# Substitutions in a nanobody against a Fur family regulator

The target was a Fur family transcriptional regulator from Sphingobacterium.

Target sequence: MKVNDHTTLQVWIAQLRERGHIASKQRILIMQALFQQREIADMEDFWIALRQQHPVSWATFYNFIRLALKENWIKKETGTSNYTRYQILID

Starting nanobody: QLQLVESGGGLVQAGGSLRLSCTASGSYSLMGWFRQGPGKEREFVAVISVRSGSTYYVDSVKGRFTISRDNAKNTLYLQMNSLKSEDTAVYYCAASMEDDGTPRLYWGKGTRVTVSS

Modelled complex:
Amino acid sequence: MKVNDHTTLQVWIAQLRERGHIASKQRILIMQALFQQREIADMEDFWIALRQQHPVSWATFYNFIRLALKENWIKKETGTSNYTRYQILID
Amino acid sequence: QLQLVESGGGLVQAGGSLRLSCTASGSYSLMGWFRQGPGKEREFVAVISVRSGSTYYVDSVKGRFTISRDNAKNTLYLQMNSLKSEDTAVYYCAASMEDDGTPRLYWGKGTRVTVSS
């Protein structure tokens, strides 16, 4: 079953607020990008690409990734390479 | 213990060039440069991904500054061309590593660049 990405993003933003977190413009931009890509294959390249389009700071991006891991919105996935990948768990 | 050591700062005339170096003693995933001008907050200048070589520059230095890295020497460079008085600042090498999924940002002590008119 396909979930409408726009609808799922709004639910995710609501969860962010329900759990007591500020839904800043930078955080919403990160969430939008994650929904578009559905994974983070390379954290550094992901942020650099996002930064080229939006004013998301180095610190804000990494702080949001930590938050998303803590809240179980994303998970780390370790493959055969040394790269750490992250998968979006929001459905 | 210092893990990032900058060098290459100095006094240069406007329009001139300078190359900054940063020797790293650790393994980092993202390296970059920040600067702090007189009476200003520290600001982002440029970044490079160690793995992919992808870069990003603040608009005020695009086309004039080039960030690069020598992987064999674990050394980060900032080539600064067409320098302006506005580029006068202490330049800081910065790097992050993924420690247990928690990125940490490390700083060097800085190197001073003064651009005279």

Every structure and effect on binding here was computed rather than measured, reflecting how a structure prediction model judged the interface.

## Round 1: p.Thr55Gln

We begin with binder Thr55 (numbered sequentially along the chain), which only grazed target Ile48 and Gln52. With glutamine there, predicted binding was about the same, and the starting design remained the parent, our running best. The variant had no reliable pose to interpret.

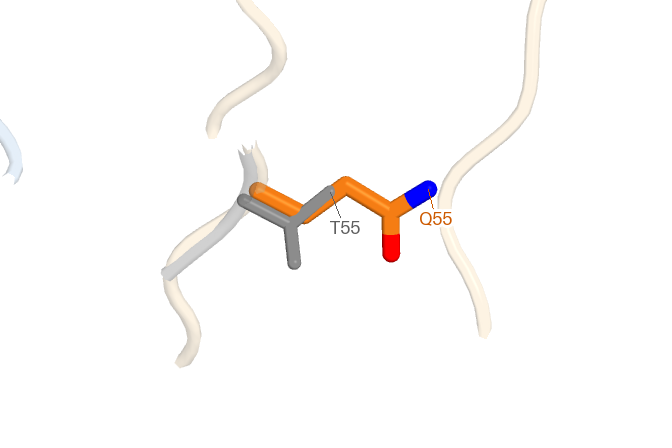
This view shows p.Thr55Gln, with the old side chain gray and the new one orange; target residues, blue elsewhere, are too distant to draw. These views use one predicted model apiece and draw its polar contacts as dashes; some don't hold up in repeat predictions, and the text doesn't count them.

## Round 2: p.Ser52Ile

Isoleucine replaced binder Ser52, which hydrogen-bonded to target Asp45. The variant was less likely to bind, by the model. Its pose was uncertain, but isoleucine has no hydroxyl, so losing that bond was a plausible cause.

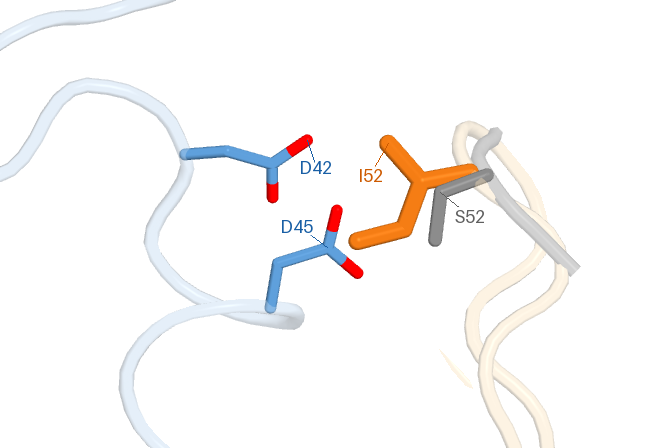
Here p.Ser52Ile is laid onto the parent's pose, beside target Asp42 and Asp45.

## Round 3: p.Ser29Lys

Binder Ser29, which rested against target Glu44 and hydrogen-bonded to it, became lysine. Predicted binding was stronger, and this variant became the parent. Lys29 still packed against Glu44, without the hydrogen bond. No salt bridge appeared, though a positive charge may have suited this acidic patch.

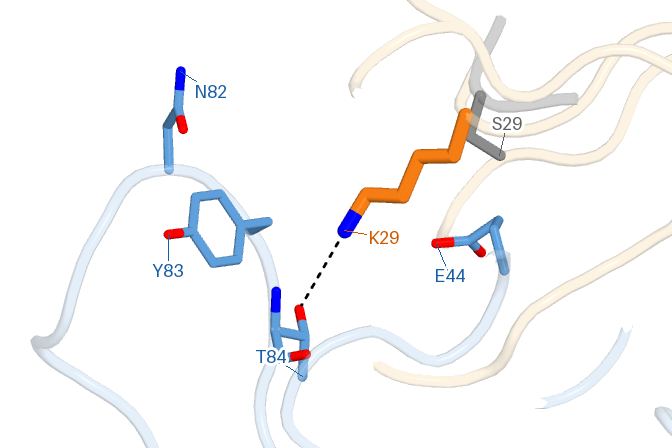
Target Glu44, Asn82, Tyr83 and Thr84 accompany p.Ser29Lys.

## Round 4: p.Tyr56Glu

Binder Tyr56 lay against target Arg51 and Gln52 and hydrogen-bonded to that arginine. Glutamate in its place weakened predicted binding. No dependable pose emerged, but a complementary charge was perhaps a poor trade for the ring's broad surface.

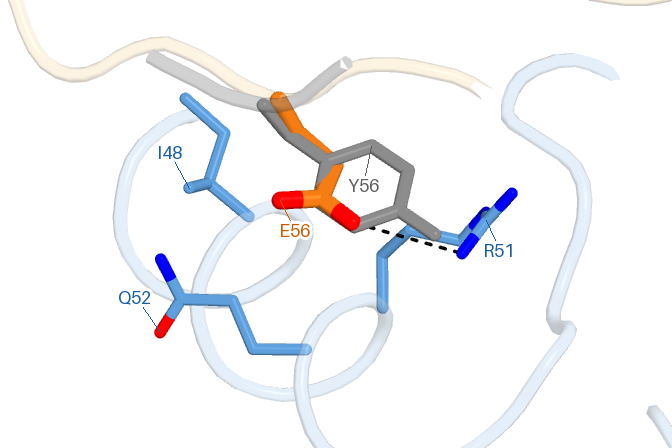
Here p.Tyr56Glu appears with target Ile48, Arg51 and Gln52.

## Round 5: p.Leu105Ile

Binder Leu105, which leaned on target Trp58, was exchanged for its isomer. The model found the variant more likely to bind, and it was carried forward. Ile105 kept Trp58 and also reached target Ala59 and Tyr62, suggesting that its branching fitted this helical surface better.

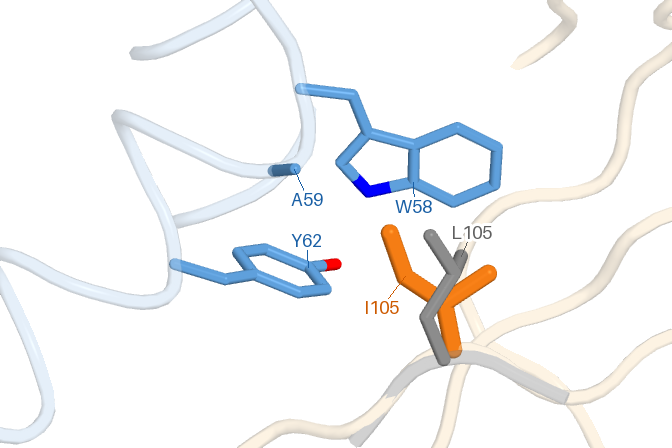
Target Trp58, Ala59 and Tyr62 are drawn around p.Leu105Ile.

## Round 6: p.Arg104Ala

Binder Arg104, which sat near the like charge of target Arg66, was shortened to alanine. Predicted binding became much stronger, giving us a new parent. Ala104 only brushed target Ala59, Tyr62, Asn63 and Arg66, so the benefit probably came from relieving repulsion. Elsewhere, binder Leu30 gained contact with target Tyr62, and binder Ser96 switched its hydrogen bond from Tyr62 to target Trp58.

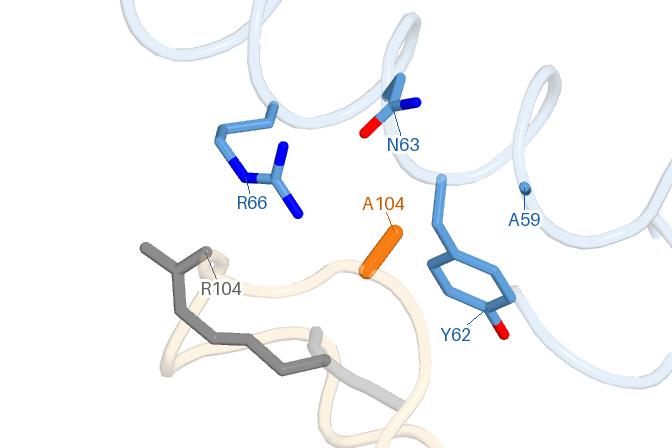
This view shows p.Arg104Ala with target Ala59, Tyr62, Asn63 and Arg66.

## Round 7: p.Ala95Asp

Aspartate replaced binder Ala95, which had only a glancing contact with target Trp58. By the model, this design was far less likely to bind. Asp95 found no steady partner, the pose shifted, and binder Leu30 lost target Glu44 and Trp47. A charge was probably hard to accommodate so near the hydrophobic center of the interface.

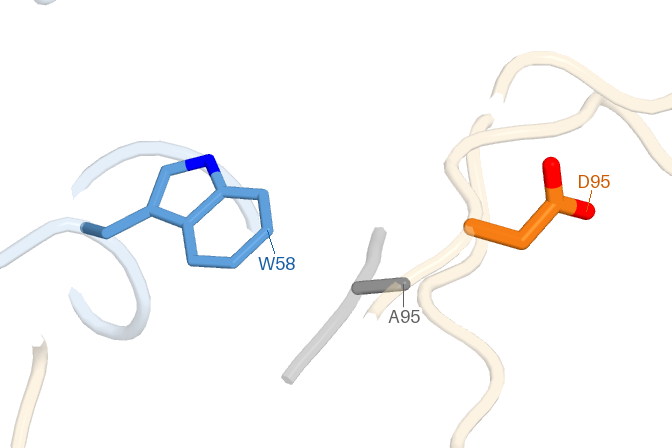
Target Trp58 is shown beside p.Ala95Asp.

## Round 8: p.Gly32Ile

Binder Gly32 also just skimmed target Trp58. With isoleucine there, predicted binding was much weaker. Ile32 made no lasting target contact, while binder Phe34, Val47 and Ala94 all lost Trp58. The added bulk apparently crowded the space that held the tryptophan.

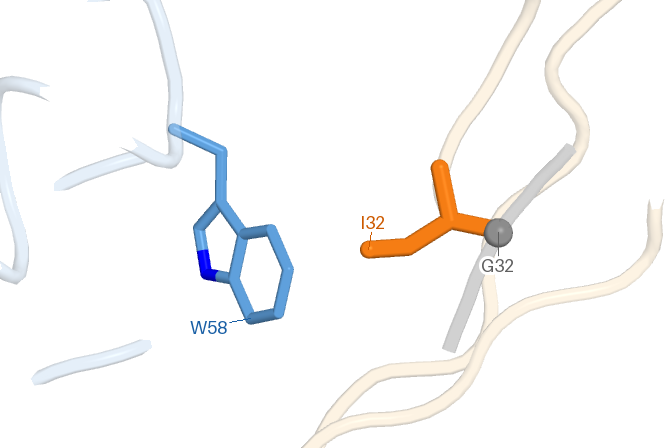
Here p.Gly32Ile is drawn with target Trp58.

## Round 9: p.Ser52Arg

Now back to binder Ser52 and its hydrogen bond to target Asp45, this time with arginine. Predicted binding fell sharply. Arg52 did pack against Asp45 and form a salt bridge, but binder Leu30 lost target Tyr62, and binder Ser96 lost its bond to target Trp58. Size may have mattered more than charge.

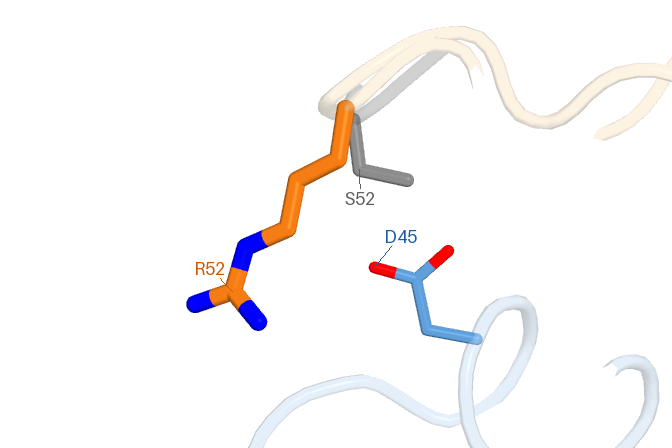
Target Asp45 appears alongside p.Ser52Arg.

## Round 10: p.Tyr56Asp

Binder Tyr56, the partner of target Arg51 and Gln52, became aspartate. The model rated the variant far less likely to bind. Asp56 formed a salt bridge with that arginine and touched Gln52, while binder Val47 lost target Trp58. As with glutamate, an acid seemed unable to replace the aromatic ring.

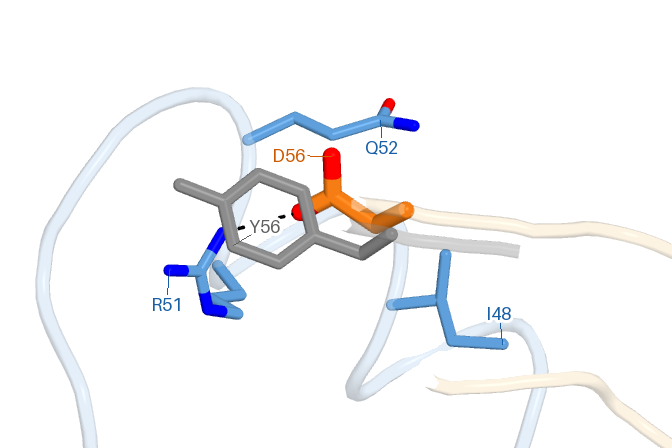
This view places p.Tyr56Asp beside target Ile48, Arg51 and Gln52.

## Round 11: p.Ser96Tyr

Binder Ser96 both touched and hydrogen-bonded to target Trp58. Tyrosine here left predicted binding much weaker. Tyr96 packed against target Trp58 and Tyr62 but lacked the hydrogen bond, so the site probably preferred a small, closely placed hydroxyl.

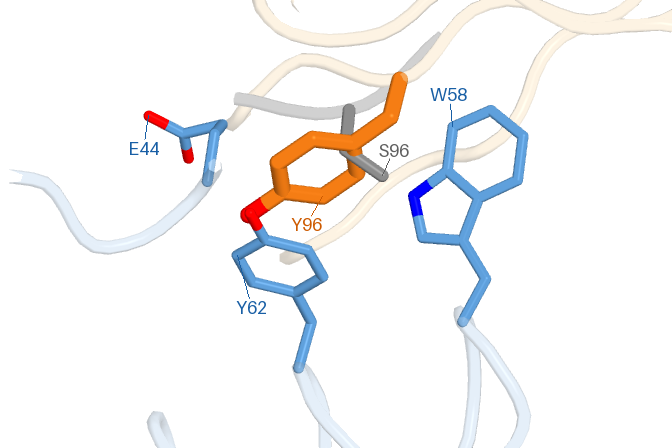
Target Glu44, Trp58 and Tyr62 are shown with p.Ser96Tyr.

## Round 12: p.Asp99Ile

Isoleucine took the place of binder Asp99, which formed a salt bridge with target Lys76. Binding was far less likely, by the model. Ile99 held no steady target contact, and binder Ser54 lost its bond to target Asp45. Removing the charge pair may have unsettled the loop and its wider surroundings.

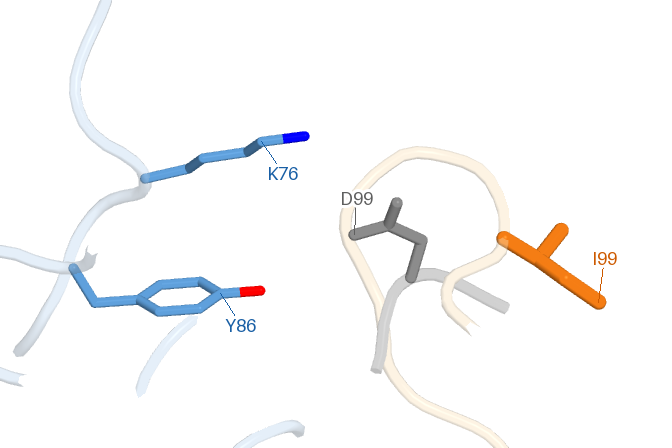
Here p.Asp99Ile appears with target Lys76 and Tyr86.

## Round 13: p.Val47Ala

Binder Val47, nestled against target Trp47 and Trp58, was trimmed to alanine. Predicted binding hardly changed, and the parent stayed. Ala47 kept only the Trp47 contact, but binder Phe44 now reached that tryptophan too, perhaps compensating.

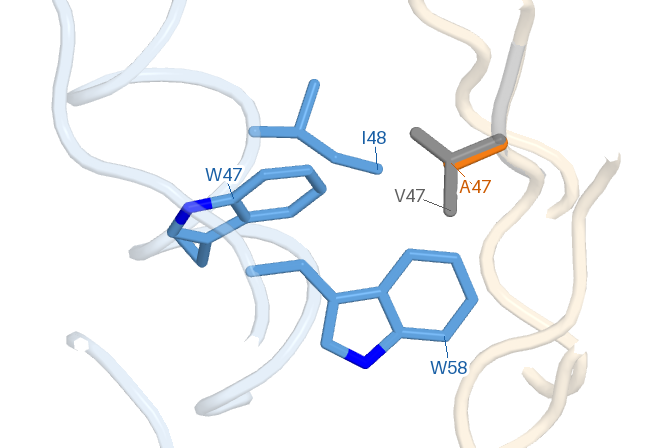
Target Trp47, Ile48 and Trp58 accompany p.Val47Ala.

## Round 14: p.Arg51Met

The binder's own Arg51 formed salt bridges with target Asp42 and Asp45 and lay against target Tyr83. With methionine, the design was about as likely to bind, by the model, so the parent was retained. Met51 lost both bridges but kept Tyr83, suggesting that the charge was dispensable.

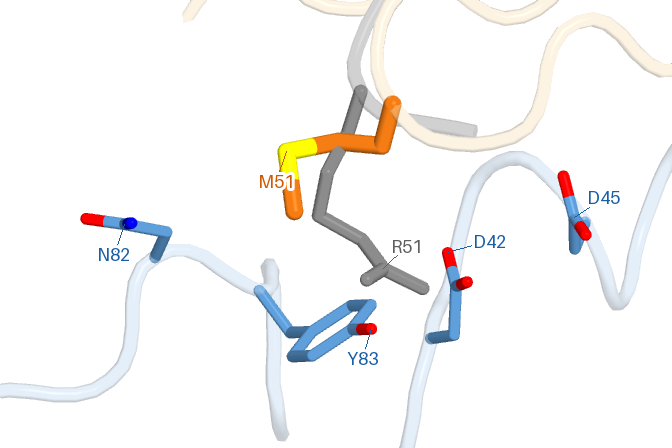
This view shows p.Arg51Met with target Asp42, Asp45, Asn82 and Tyr83.

## Round 15: p.Arg51Tyr

The same binder arginine, with its salt bridges and its contact with target Tyr83, next became tyrosine. Predicted binding was weaker. Tyr51 touched target Asn82 instead of the former partners. Given the methionine result, losing Tyr83 was the likelier cost.

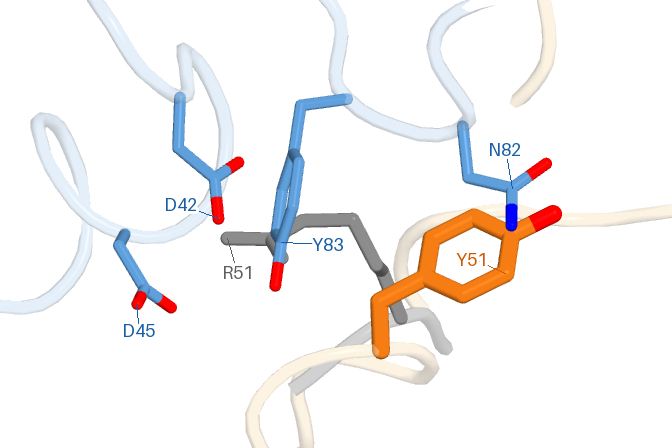
Target Asp42, Asp45, Asn82 and Tyr83 are drawn with p.Arg51Tyr.

## Round 16: p.Ser52Ile

Isoleucine again replaced binder Ser52, which still hydrogen-bonded to target Asp45 in the current parent. The model judged binding far less likely. Once more there was no trustworthy pose, so the missing hydroxyl and added bulk remained only suspected causes.

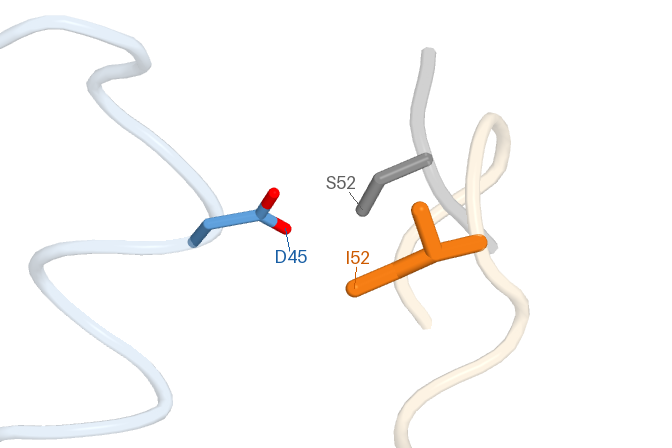
Here p.Ser52Ile is shown near target Asp45.

## Round 17: p.Gly32Tyr

Binder Gly32, at the edge of target Trp58, became tyrosine. Predicted binding dropped steeply. Tyr32 reached target Trp47, but binder Phe34 and Val47 lost Trp58, just as with isoleucine. Glycine's value seemed to be the room it left.

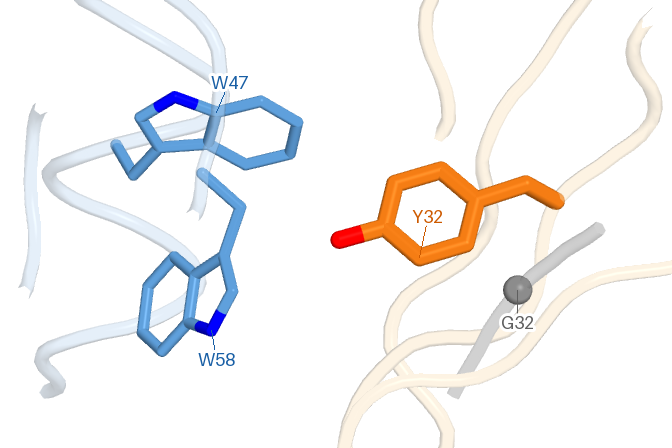
Target Trp47 and Trp58 appear beside p.Gly32Tyr.

## Round 18: p.Ser52Gln

Glutamine was next to replace binder Ser52, the hydrogen-bond partner of target Asp45. The result was much weaker predicted binding. Gln52 touched Asp45 without bonding to it. Hydrophobic, charged and neutral polar replacements had all fared worse, pointing to a need for serine's short reach.

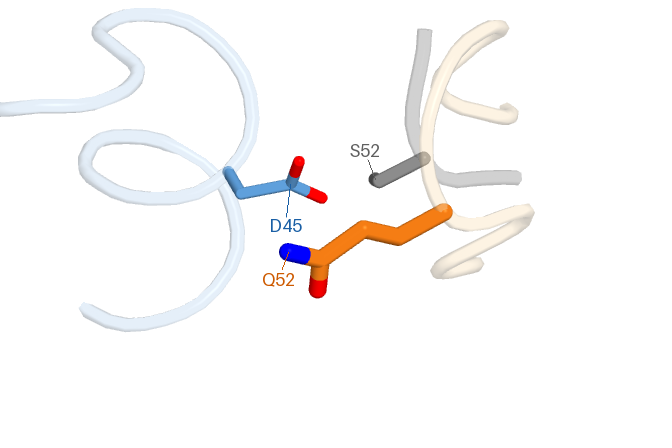
This view pairs p.Ser52Gln with target Asp45.

## Round 19: p.Leu30Ser

Binder Leu30 sat among target Glu44, Trp47, Trp58 and Tyr62. Serine there made the design less likely to bind, by the model. Ser30 had no stable target contact, the pose moved, and binder Lys29 lost Glu44. Leucine had probably served as a hydrophobic anchor.

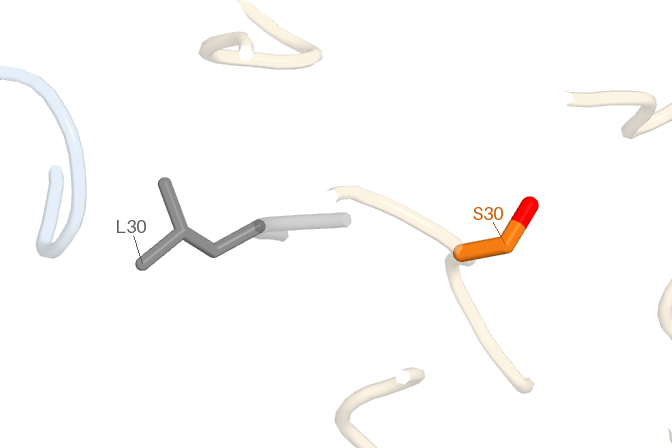
For p.Leu30Ser, the old binder is laid onto the new pose, with no target residue near enough to draw.

## p.Ser29Lys + p.Arg104Ala + p.Leu105Ile

The best design overall was the parent from round 6, carrying these three substitutions. Its predicted binding was much stronger than that of the starting nanobody, and its interface was modelled with confidence.

Final sequence: QLQLVESGGGLVQAGGSLRLSCTASGSYKLMGWFRQGPGKEREFVAVISVRSGSTYYVDSVKGRFTISRDNAKNTLYLQMNSLKSEDTAVYYCAASMEDDGTPAIYWGKGTRVTVSS

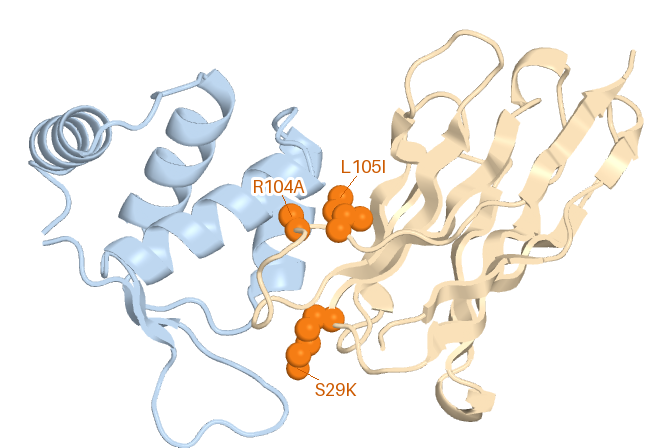
The whole complex shows the target pale blue and the binder pale orange, with p.Ser29Lys + p.Arg104Ala + p.Leu105Ile as orange spheres.

So what did this target want? The predictions favored a hydrophobic cradle for target Trp58, built from binder Leu30, Phe34, Phe44, Val47, Ala94 and Ile105, with Gly32 leaving room and Ser96 supplying a hydrogen bond. Around it, they favored the binder's small Ser52 at target Asp45, aromatic Tyr56 at target Arg51, acidic Asp99 at target Lys76, and Lys29 beside target Glu44. Binder position 47 tolerated alanine, while position 51 did best with a long, flexible side chain reaching target Tyr83.

They disfavored bulk at binder positions 32, 52 and 96, acids at 56 and 95, a small polar residue at 30, and arginine at 104, where a neutral alanine better suited the neighborhood of target Arg66.